# A helical minibinder against an Hsp90 activator homologue domain

The target is an Actinomycetes protein annotated as "Activator of Hsp90 ATPase homologue 1/2-like C-terminal domain-containing protein", possibly represented here by one domain.

Target sequence: MGSTELIVEPGRQDVVVVHDFDAPAEVAFRAYTDPALMPRWKGSERFAVAVDEHDLRVGGRWRLVMTRGDGTEYAMHGVFHEVSAPHRLVSTYEFEAGGPGALQLVVETFEPTPTGCRLTSVSLFASVEDRDRWVPSGGLESGTRASMEALDRVLAS

Starting binder, 72 residues: SEEDERERSRLLAIALFNAQNASVGLDAAGGEEAERLRRVARRQMDDIVRQLEERGLYDAAEEVREMFADLP

A model of the two together, with the target as the first chain:
Amino acid sequence: MGSTELIVEPGRQDVVVVHDFDAPAEVAFRAYTDPALMPRWKGSERFAVAVDEHDLRVGGRWRLVMTRGDGTEYAMHGVFHEVSAPHRLVSTYEFEAGGPGALQLVVETFEPTPTGCRLTSVSLFASVEDRDRWVPSGGLESGTRASMEALDRVLAS
Amino acid sequence: SEEDERERSRLLAIALFNAQNASVGLDAAGGEEAERLRRVARRQMDDIVRQLEERGLYDAAEEVREMFADLP
């Protein structure tokens, strides 16, 4: 059982997620980066998630495909730039049809806490304008929290 | 035009991104929080639809409406 905070401050080009896991960093990191688990916590009834690529090493590619009920597919992908298990992950993220301004640099850290560990995920867009196009006011909080809670349930099972 | 096609693709991608996030949130939410999420999602949809229609991209605007239609 953890808590999740989403921070989207006006005038900045980042999105910050802070989530407290009740698991140690080694366990949380392993679950967070396990492609077999991703469909369980990243998807929904309306959007099924499949992992196409997940080469968890420096220079490795990752790719997720999401499919709607009507068969429409969309995908995002990136490259891992730093993999320092269990504490740090740096990667790129871009929505494949998103064009200029869709690219994000994602820096994620897992730091020990007295009851488990804390994930801090910082997603950086190239500009404030780019961030504001993709992240509408009030738009991401509930989905982000729900995804983190789903991951907590995967960890508890 | 090429610019219109690029913007079509970008707006559909943004719509999918936001609809997927809303869908995940609504799976977990109830009561007043779910109503708030529906209002946010409708605003997101309306804004993207408006941008597409301003460019004459009516088929894409309908696709966006369909993406959000599964959100009650």
């Amino acid at each position: 059982m953890g808590s999740t905070e989403l921070i989207v401050e006006p005038g900045r080009q980042d999105v910050v997620v802070v989530h407290d896991f009740d698991a140690p960093a080694e366990v949380a990191f392993r679950a967070y980066t396990d492609p077999a688990l991703m469909p369980r916590w990243k998807g929904s009834e309306r959007f099924a998630v499949a992992v196409d690529e997940h080469d968890l090493r420096v220079g490795g590619r990752w790719r997720l495909v999401m499919t709607r009920g009507d068969g429409t597919e969309y995908a995002m992908h990136g490259v891992f730039h730093e993999v320092s298990a269990p504490h740090r992950l740096v990667s790129t993220y871009e929505f494949e049809a998103g064009g200029p301004g869709a690219l994000q640099l994602v820096v994620e850290t897992f730091e020990p806490t007295p009851t488990g560990c804390r994930l801090t995920s910082v997603s950086l867009f190239a500009s404030v304008e780019d961030r504001d196009r993709w992240v509408p006011s009030g738009g991401l909080e509930s989905g982000t929290r729900a995804s983190m809670e789903a991951l907590d349930r995967v960890l508890a099972s | 035009s090429e610019e219109d096609e690029r913007e079509r693709s970008r707006l559909l991608a943004i719509a999918l991104f936001n609809a997927q996030n809303a869908s995940v949130g609504l799976d977990a939410a109830g009561g007043e929080e779910a109503e708030r999420l529906r209002r946010v999602a409708r605003r997101q949809m309306d804004d993207i639809v408006r941008q597409l229609e301003e460019r004459g991209l009516y088929d894409a605007a309908e696709e966006v409406r369909e993406m959000f239609a599964d959100l009650p």

The target's site has a hydrophobic centre, including Phe47, Met66, Tyr74, Phe95, Trp134 and Leu140, bordered by glycine-rich stretches and charged residues such as Asp130 and Arg133. The binder meets it mainly through helix 1.

All structures are computed, and every statement about binding rests on a predicted score for the interface, not a measurement. Each trial mutates the parent sequence, the best design so far, and is compared with it.

## The hydrophobic centre and the Arg133 edge

Trial 1 makes F17V/N21V, and predicted affinity decreases sharply. In the parent sequence, Phe17 lies against target Trp134 and Leu140, while Asn21 hydrogen-bonds to the backbone of target Gly143. The mutant cannot be placed reliably. Valine has neither the ring's reach nor the amide's bonding ability, and it suits helices less well, so either mutation could be responsible.

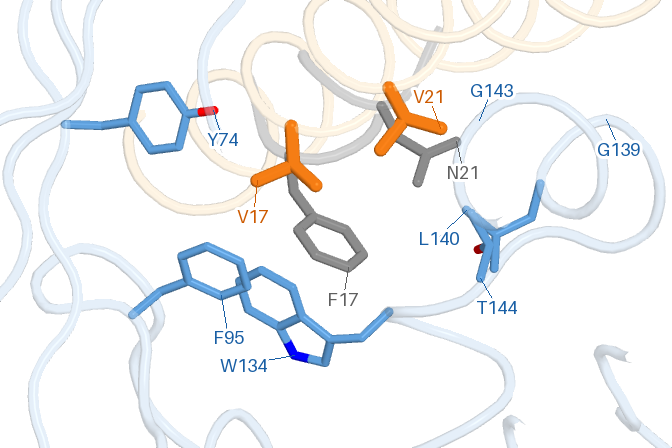
F17V/N21V near target Trp134, Leu140 and Gly143, with old side chains gray, new ones orange and target residues blue. The close-ups each come from a single predicted structure, whose polar contacts are dashed; the discussion ignores those that don't recur across predictions.

With R10Y/V24L in trial 2, predicted affinity increases. Binder Arg10 puts a positive charge beside target Arg133. Tyrosine removes that charge, rests against target Gly101, Arg133 and Trp134, and hydrogen-bonds to Asp130 and Trp134. Binder Leu24 keeps valine's contacts with target Ser44 and Gly143 but not Ala146. The contacts point toward the tyrosine, although the mutations are not tested separately. Both enter the parent sequence.

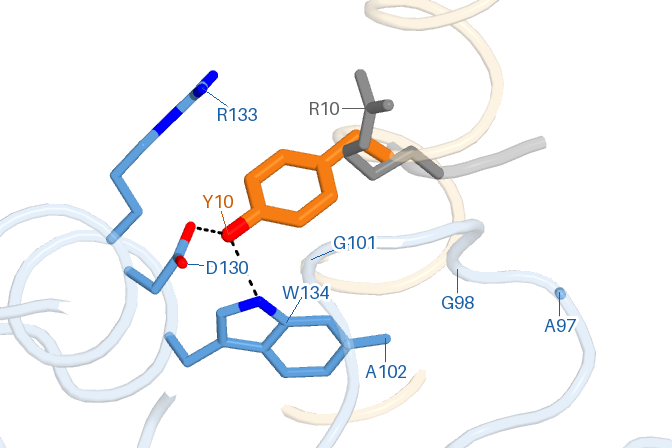
R10Y with target Gly101, Asp130, Arg133 and Trp134.

Y10P/V40T, trial 3, is inferior by the score. Binder Pro10 reaches only target Gly98, giving up the tyrosine's hydrogen bonds, and the salt bridge from binder Glu7 to target Arg133 disappears. Proline may also disturb the helix. Binder Thr40 makes fuller contact with target Gly138, apparently too little to compensate.

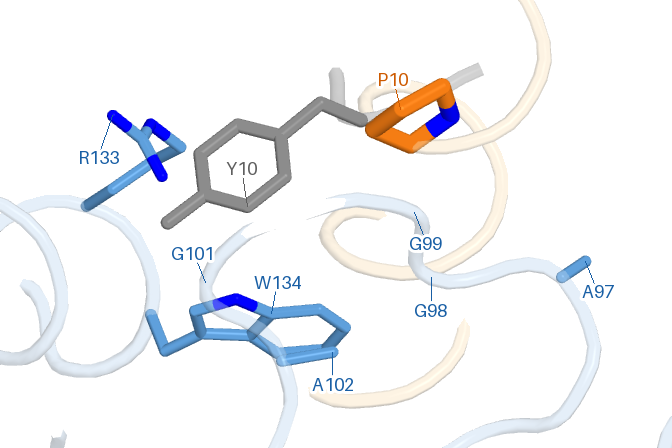
Y10P with target Gly98, Arg133 and Trp134.

Trial 4 introduces E7I/E66R and brings a large decrease in predicted affinity. Binder Ile7 cannot pair with target Arg133, and binder Tyr10 and Asn21 lose hydrogen bonds to target Asp130 and Gly143, respectively. Binder position 66 only grazes target Arg68 before and after. The lost salt bridge is a plausible cause, though the new positive charge near Arg68 may contribute.

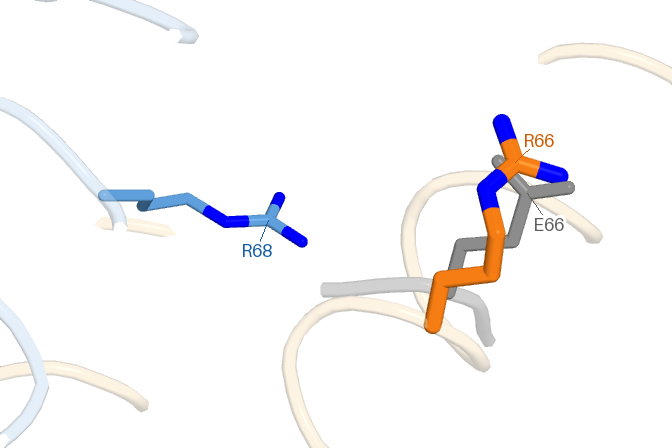
E66R beside target Arg68.

## Helix 1 along the glycine-rich rims

In trial 5, Q20M/G25Y is far inferior by the score. Binder Gln20 originally touches target Phe47 and Met66, and binder Gly25 skims target Ser142, Gly143 and Ala146. No dependable binding arrangement emerges for the mutant, so crowding by the large tyrosine is only a conjecture.

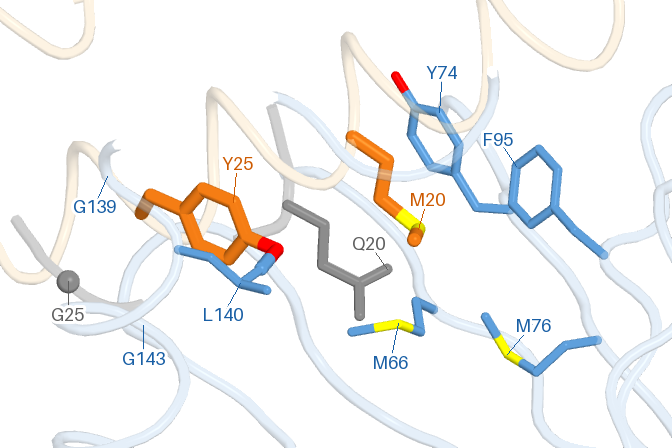
Q20M/G25Y with target Met66, Tyr74, Phe95 and Gly143.

A13Q/L24K leaves predicted affinity about level in trial 6. Binder Gln13 retains alanine's contacts with target Phe95 and Trp134 and adds a hydrogen bond to the Gly99 backbone. Binder Lys24 leaves target Ser44 and bonds to Ser147 and the Lys42 backbone. However, binder Asn21 loses its bonds to target Leu140 and Gly143, so gains and losses may cancel. The parent sequence stays.

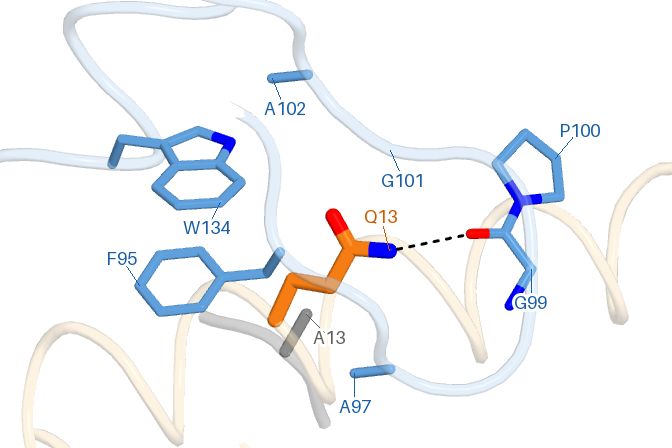
A13Q with target Phe95, Ala97, Gly99 and Trp134.

Trial 7 tests Y10V/N21A, and predicted affinity decreases steeply. Both replacements are small and nonpolar, and both make only faint contact. The hydrogen bonds from binder Tyr10 to target Asp130 and Trp134 vanish, as do those from binder Asn21 to the backbone of target Leu140 and Gly143. The helix probably loses two anchors at once.

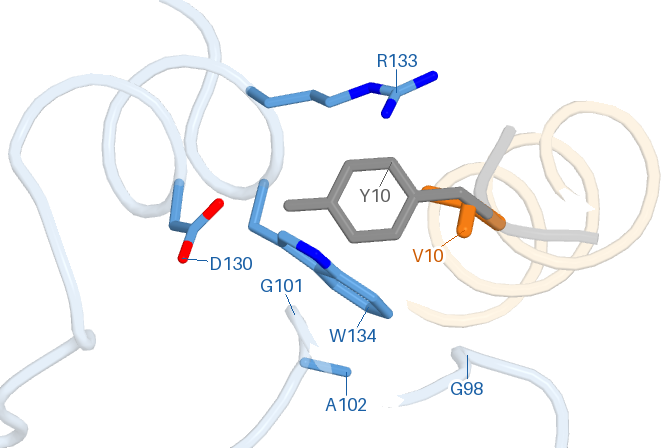
Y10V with target Gly98, Asp130, Arg133 and Trp134.

Trial 8, D27R/L37N, is greatly inferior by the score. Binder Asp27 sits near the like charge of target Glu45, but it also bonds to that residue's backbone and touches target Ser44. Binder Leu37 rests on target Ser142. The mutant has no trustworthy modelled placement. Losing the backbone bond may outweigh any benefit of charge reversal, or the polar asparagine may weaken the packing of helix 2.

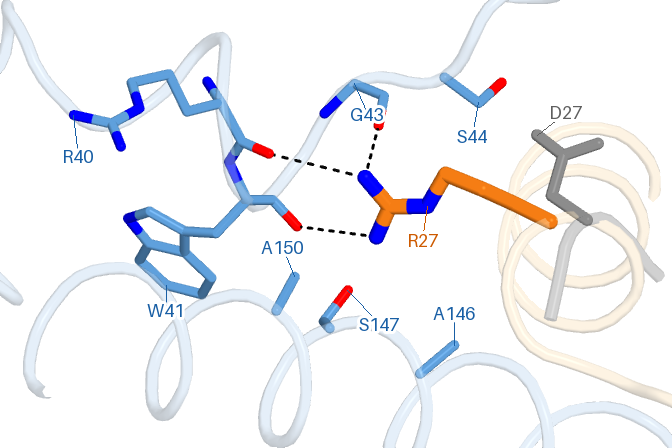
D27R with target Trp41, Gly43, Ser44 and Ser147.

## The Met66 surface and the Trp134 region

For L16F/A19Q in trial 9, predicted affinity decreases markedly. Binder Phe16 adds target Met66 and Arg68 to leucine's contacts with Tyr74 and Phe95, while binder position 19 trades a glancing contact with target Phe47 for one with Arg68. Binder Asn21 loses its bond to target Leu140, and binder Asp27 comes away from target Ser44. The added bulk may shift the helix.

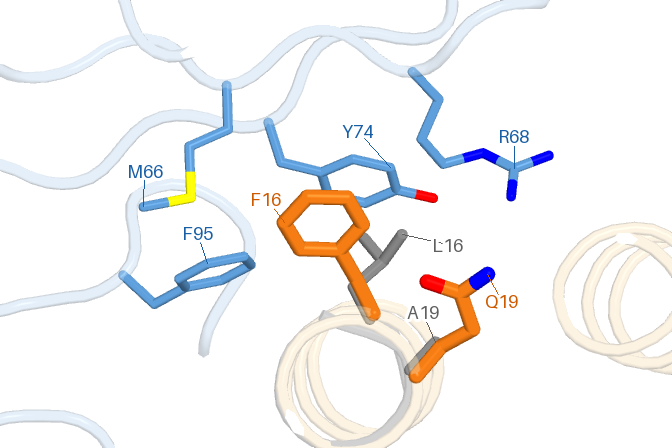
L16F/A19Q with target Met66, Arg68, Tyr74 and Phe95.

Trial 10 makes N18Q/E66G, which is superior by the score. Binder Asn18 scarcely reaches target Trp134 and Pro136. Glutamine, one methylene longer, hydrogen-bonds to the Trp134 backbone and lies against Pro136. Binder position 66 remains at the fringe of target Arg68. The longer amide is the likelier explanation, but its effect is not isolated. Both mutations are carried forward.

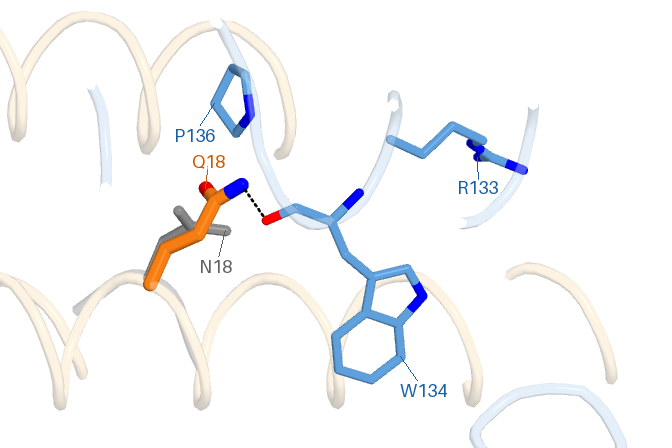
N18Q with target Arg133, Trp134 and Pro136.

With L16F/Q20L in trial 11, predicted affinity decreases. Binder Phe16 touches the same target residues that Leu16 now does: Phe47, Met66, Tyr74 and Phe95. Binder Leu20 keeps glutamine's contact with target Met66 and adds Phe47, but binder Ala19 and Asp27 lose their hold on target Phe47 and Ser44, respectively. As in trial 9, the larger ring may displace neighbouring contacts.

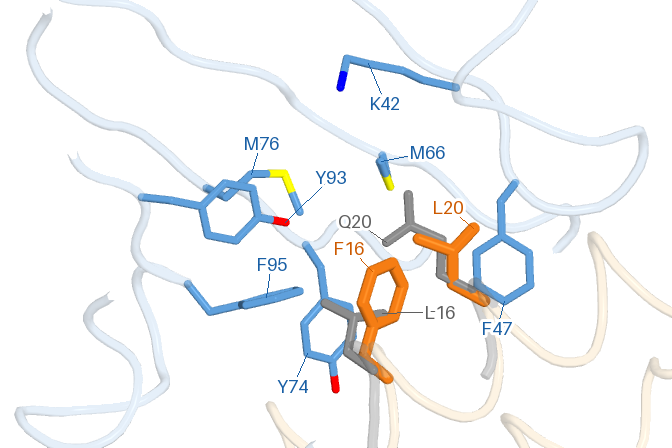
L16F/Q20L with target Phe47, Met66, Tyr74 and Phe95.

A13Y/Q20S, in trial 12, proves far inferior by the score. Binder Tyr13 adds target Tyr74 and Ala97 to alanine's contacts, and binder Ser20 touches target Phe47 in place of Met66. Meanwhile binder Tyr10 and Gln18 lose their respective bonds to target Asp130 and Trp134. A rigid ring at position 13 may hold the helix away from those partners, though shortening residue 20 could also matter.

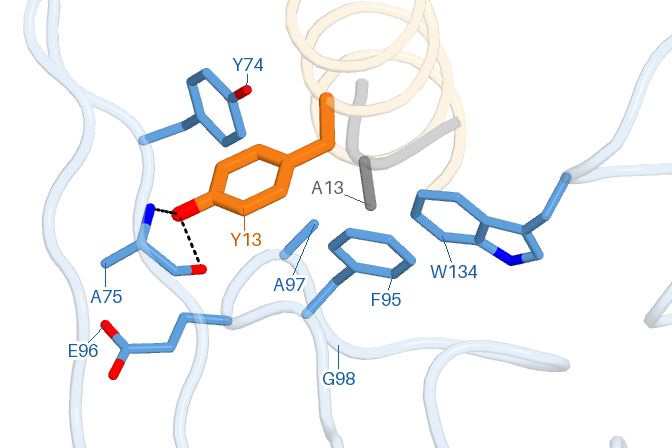
A13Y with target Tyr74, Phe95, Ala97 and Trp134.

## The Gly98 loop and the Arg133–Trp134 pair

Trial 13 combines E7Q/A13R, and predicted affinity decreases strongly. Neutral Gln7 on the binder gives up the salt bridge to target Arg133, and binder Tyr10 loses its bond to target Asp130, echoing trial 4. Binder Arg13 meets target Ala97 and Gly98 instead of Phe95 and Trp134, suggesting that a long charged chain fits alanine's niche poorly.

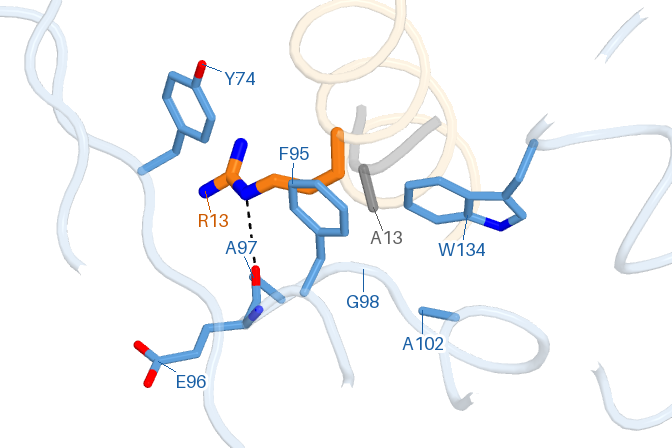
A13R with target Phe95, Ala97, Gly98 and Trp134.

In trial 14, S9N/L57Q is roughly equal by the score. Binder Asn9 touches target Gly98 as serine does, and binder loop position 57 has no lasting target contact in either form. The interface changes little, and the parent sequence is retained.

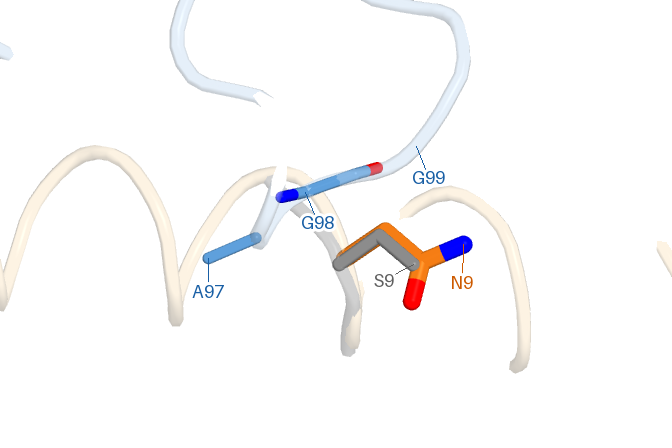
S9N with target Ala97, Gly98 and Gly99.

I14M/Q44Y gives a large decrease in predicted affinity in trial 15. Binder Met14 keeps isoleucine's contacts with target Arg133 and Trp134, and binder Tyr44 settles against target Pro136, which glutamine only brushes. The contacts do not explain this result.

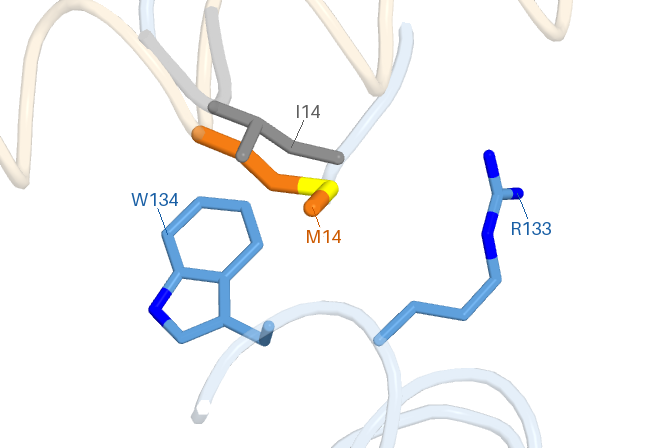
I14M beside target Arg133 and Trp134.

Trial 16 tests I14V/G66I, with predicted affinity essentially unchanged. The shorter Val14 on the binder keeps target Trp134 but loses Arg133. Binder Ile66 engages target Arg68 more fully than glycine, and binder Gln18 gains a bond to the backbone of target Arg133. These changes may offset each other, and neither mutation is kept.

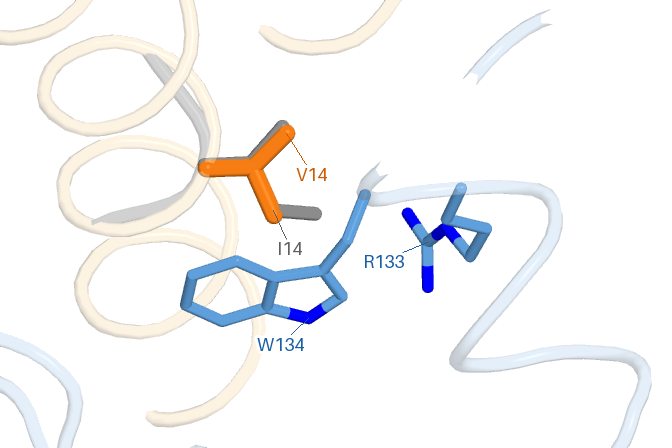
I14V beside target Arg133 and Trp134.

## The whole interface

The best design comes from trial 10. It carries R10Y/N18Q/V24L/E66G and is far superior to the starting binder by the score, with a confidently predicted interface.

Final sequence: SEEDERERSYLLAIALFQAQNASLGLDAAGGEEAERLRRVARRQMDDIVRQLEERGLYDAAEEVRGMFADLP

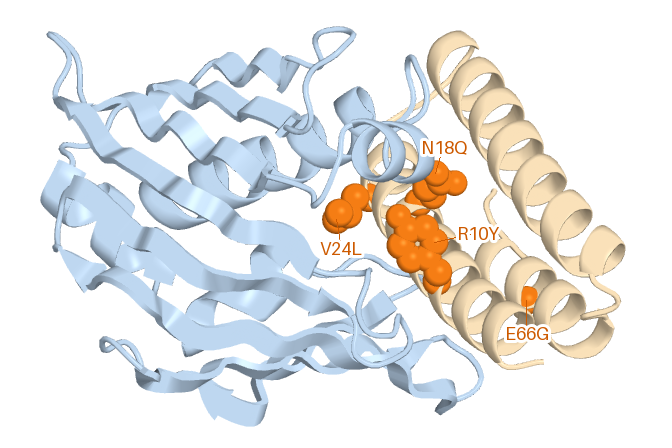
The final complex, with the target pale blue, the binder pale orange and side chains that differ from the start as orange spheres.

The predictions favor a helix with a closely fitted hydrophobic centre and polar anchors around it. Binder Ala13, Ile14, Leu16 and Phe17 cover the target's aromatic surface, with Gln20 and Leu24 extending the contact. At one end, the favored binder has an acid at position 7 for target Arg133 and a hydrogen-bonding aromatic at position 10 for target Asp130 and Trp134. Further along, the binder's amides Gln18 and Asn21 and its acid Asp27 bond to the target's backbone.

Because every trial pairs two mutations, preferences at single positions remain inferences. On the binder, asparagine at 9, glutamine at 13 or 57, valine at 14, lysine at 24 and isoleucine at 66 appear tolerated in the pairs tried. The predictions argue against removing the charge at 7, shrinking 10, making 21 nonpolar, and placing tyrosine or arginine at 13 or phenylalanine at 16. Every pair that replaces Gln20 is also inferior by the score. Overall, they favor keeping the salt bridge and hydrogen bonds intact over adding bulk for extra contact.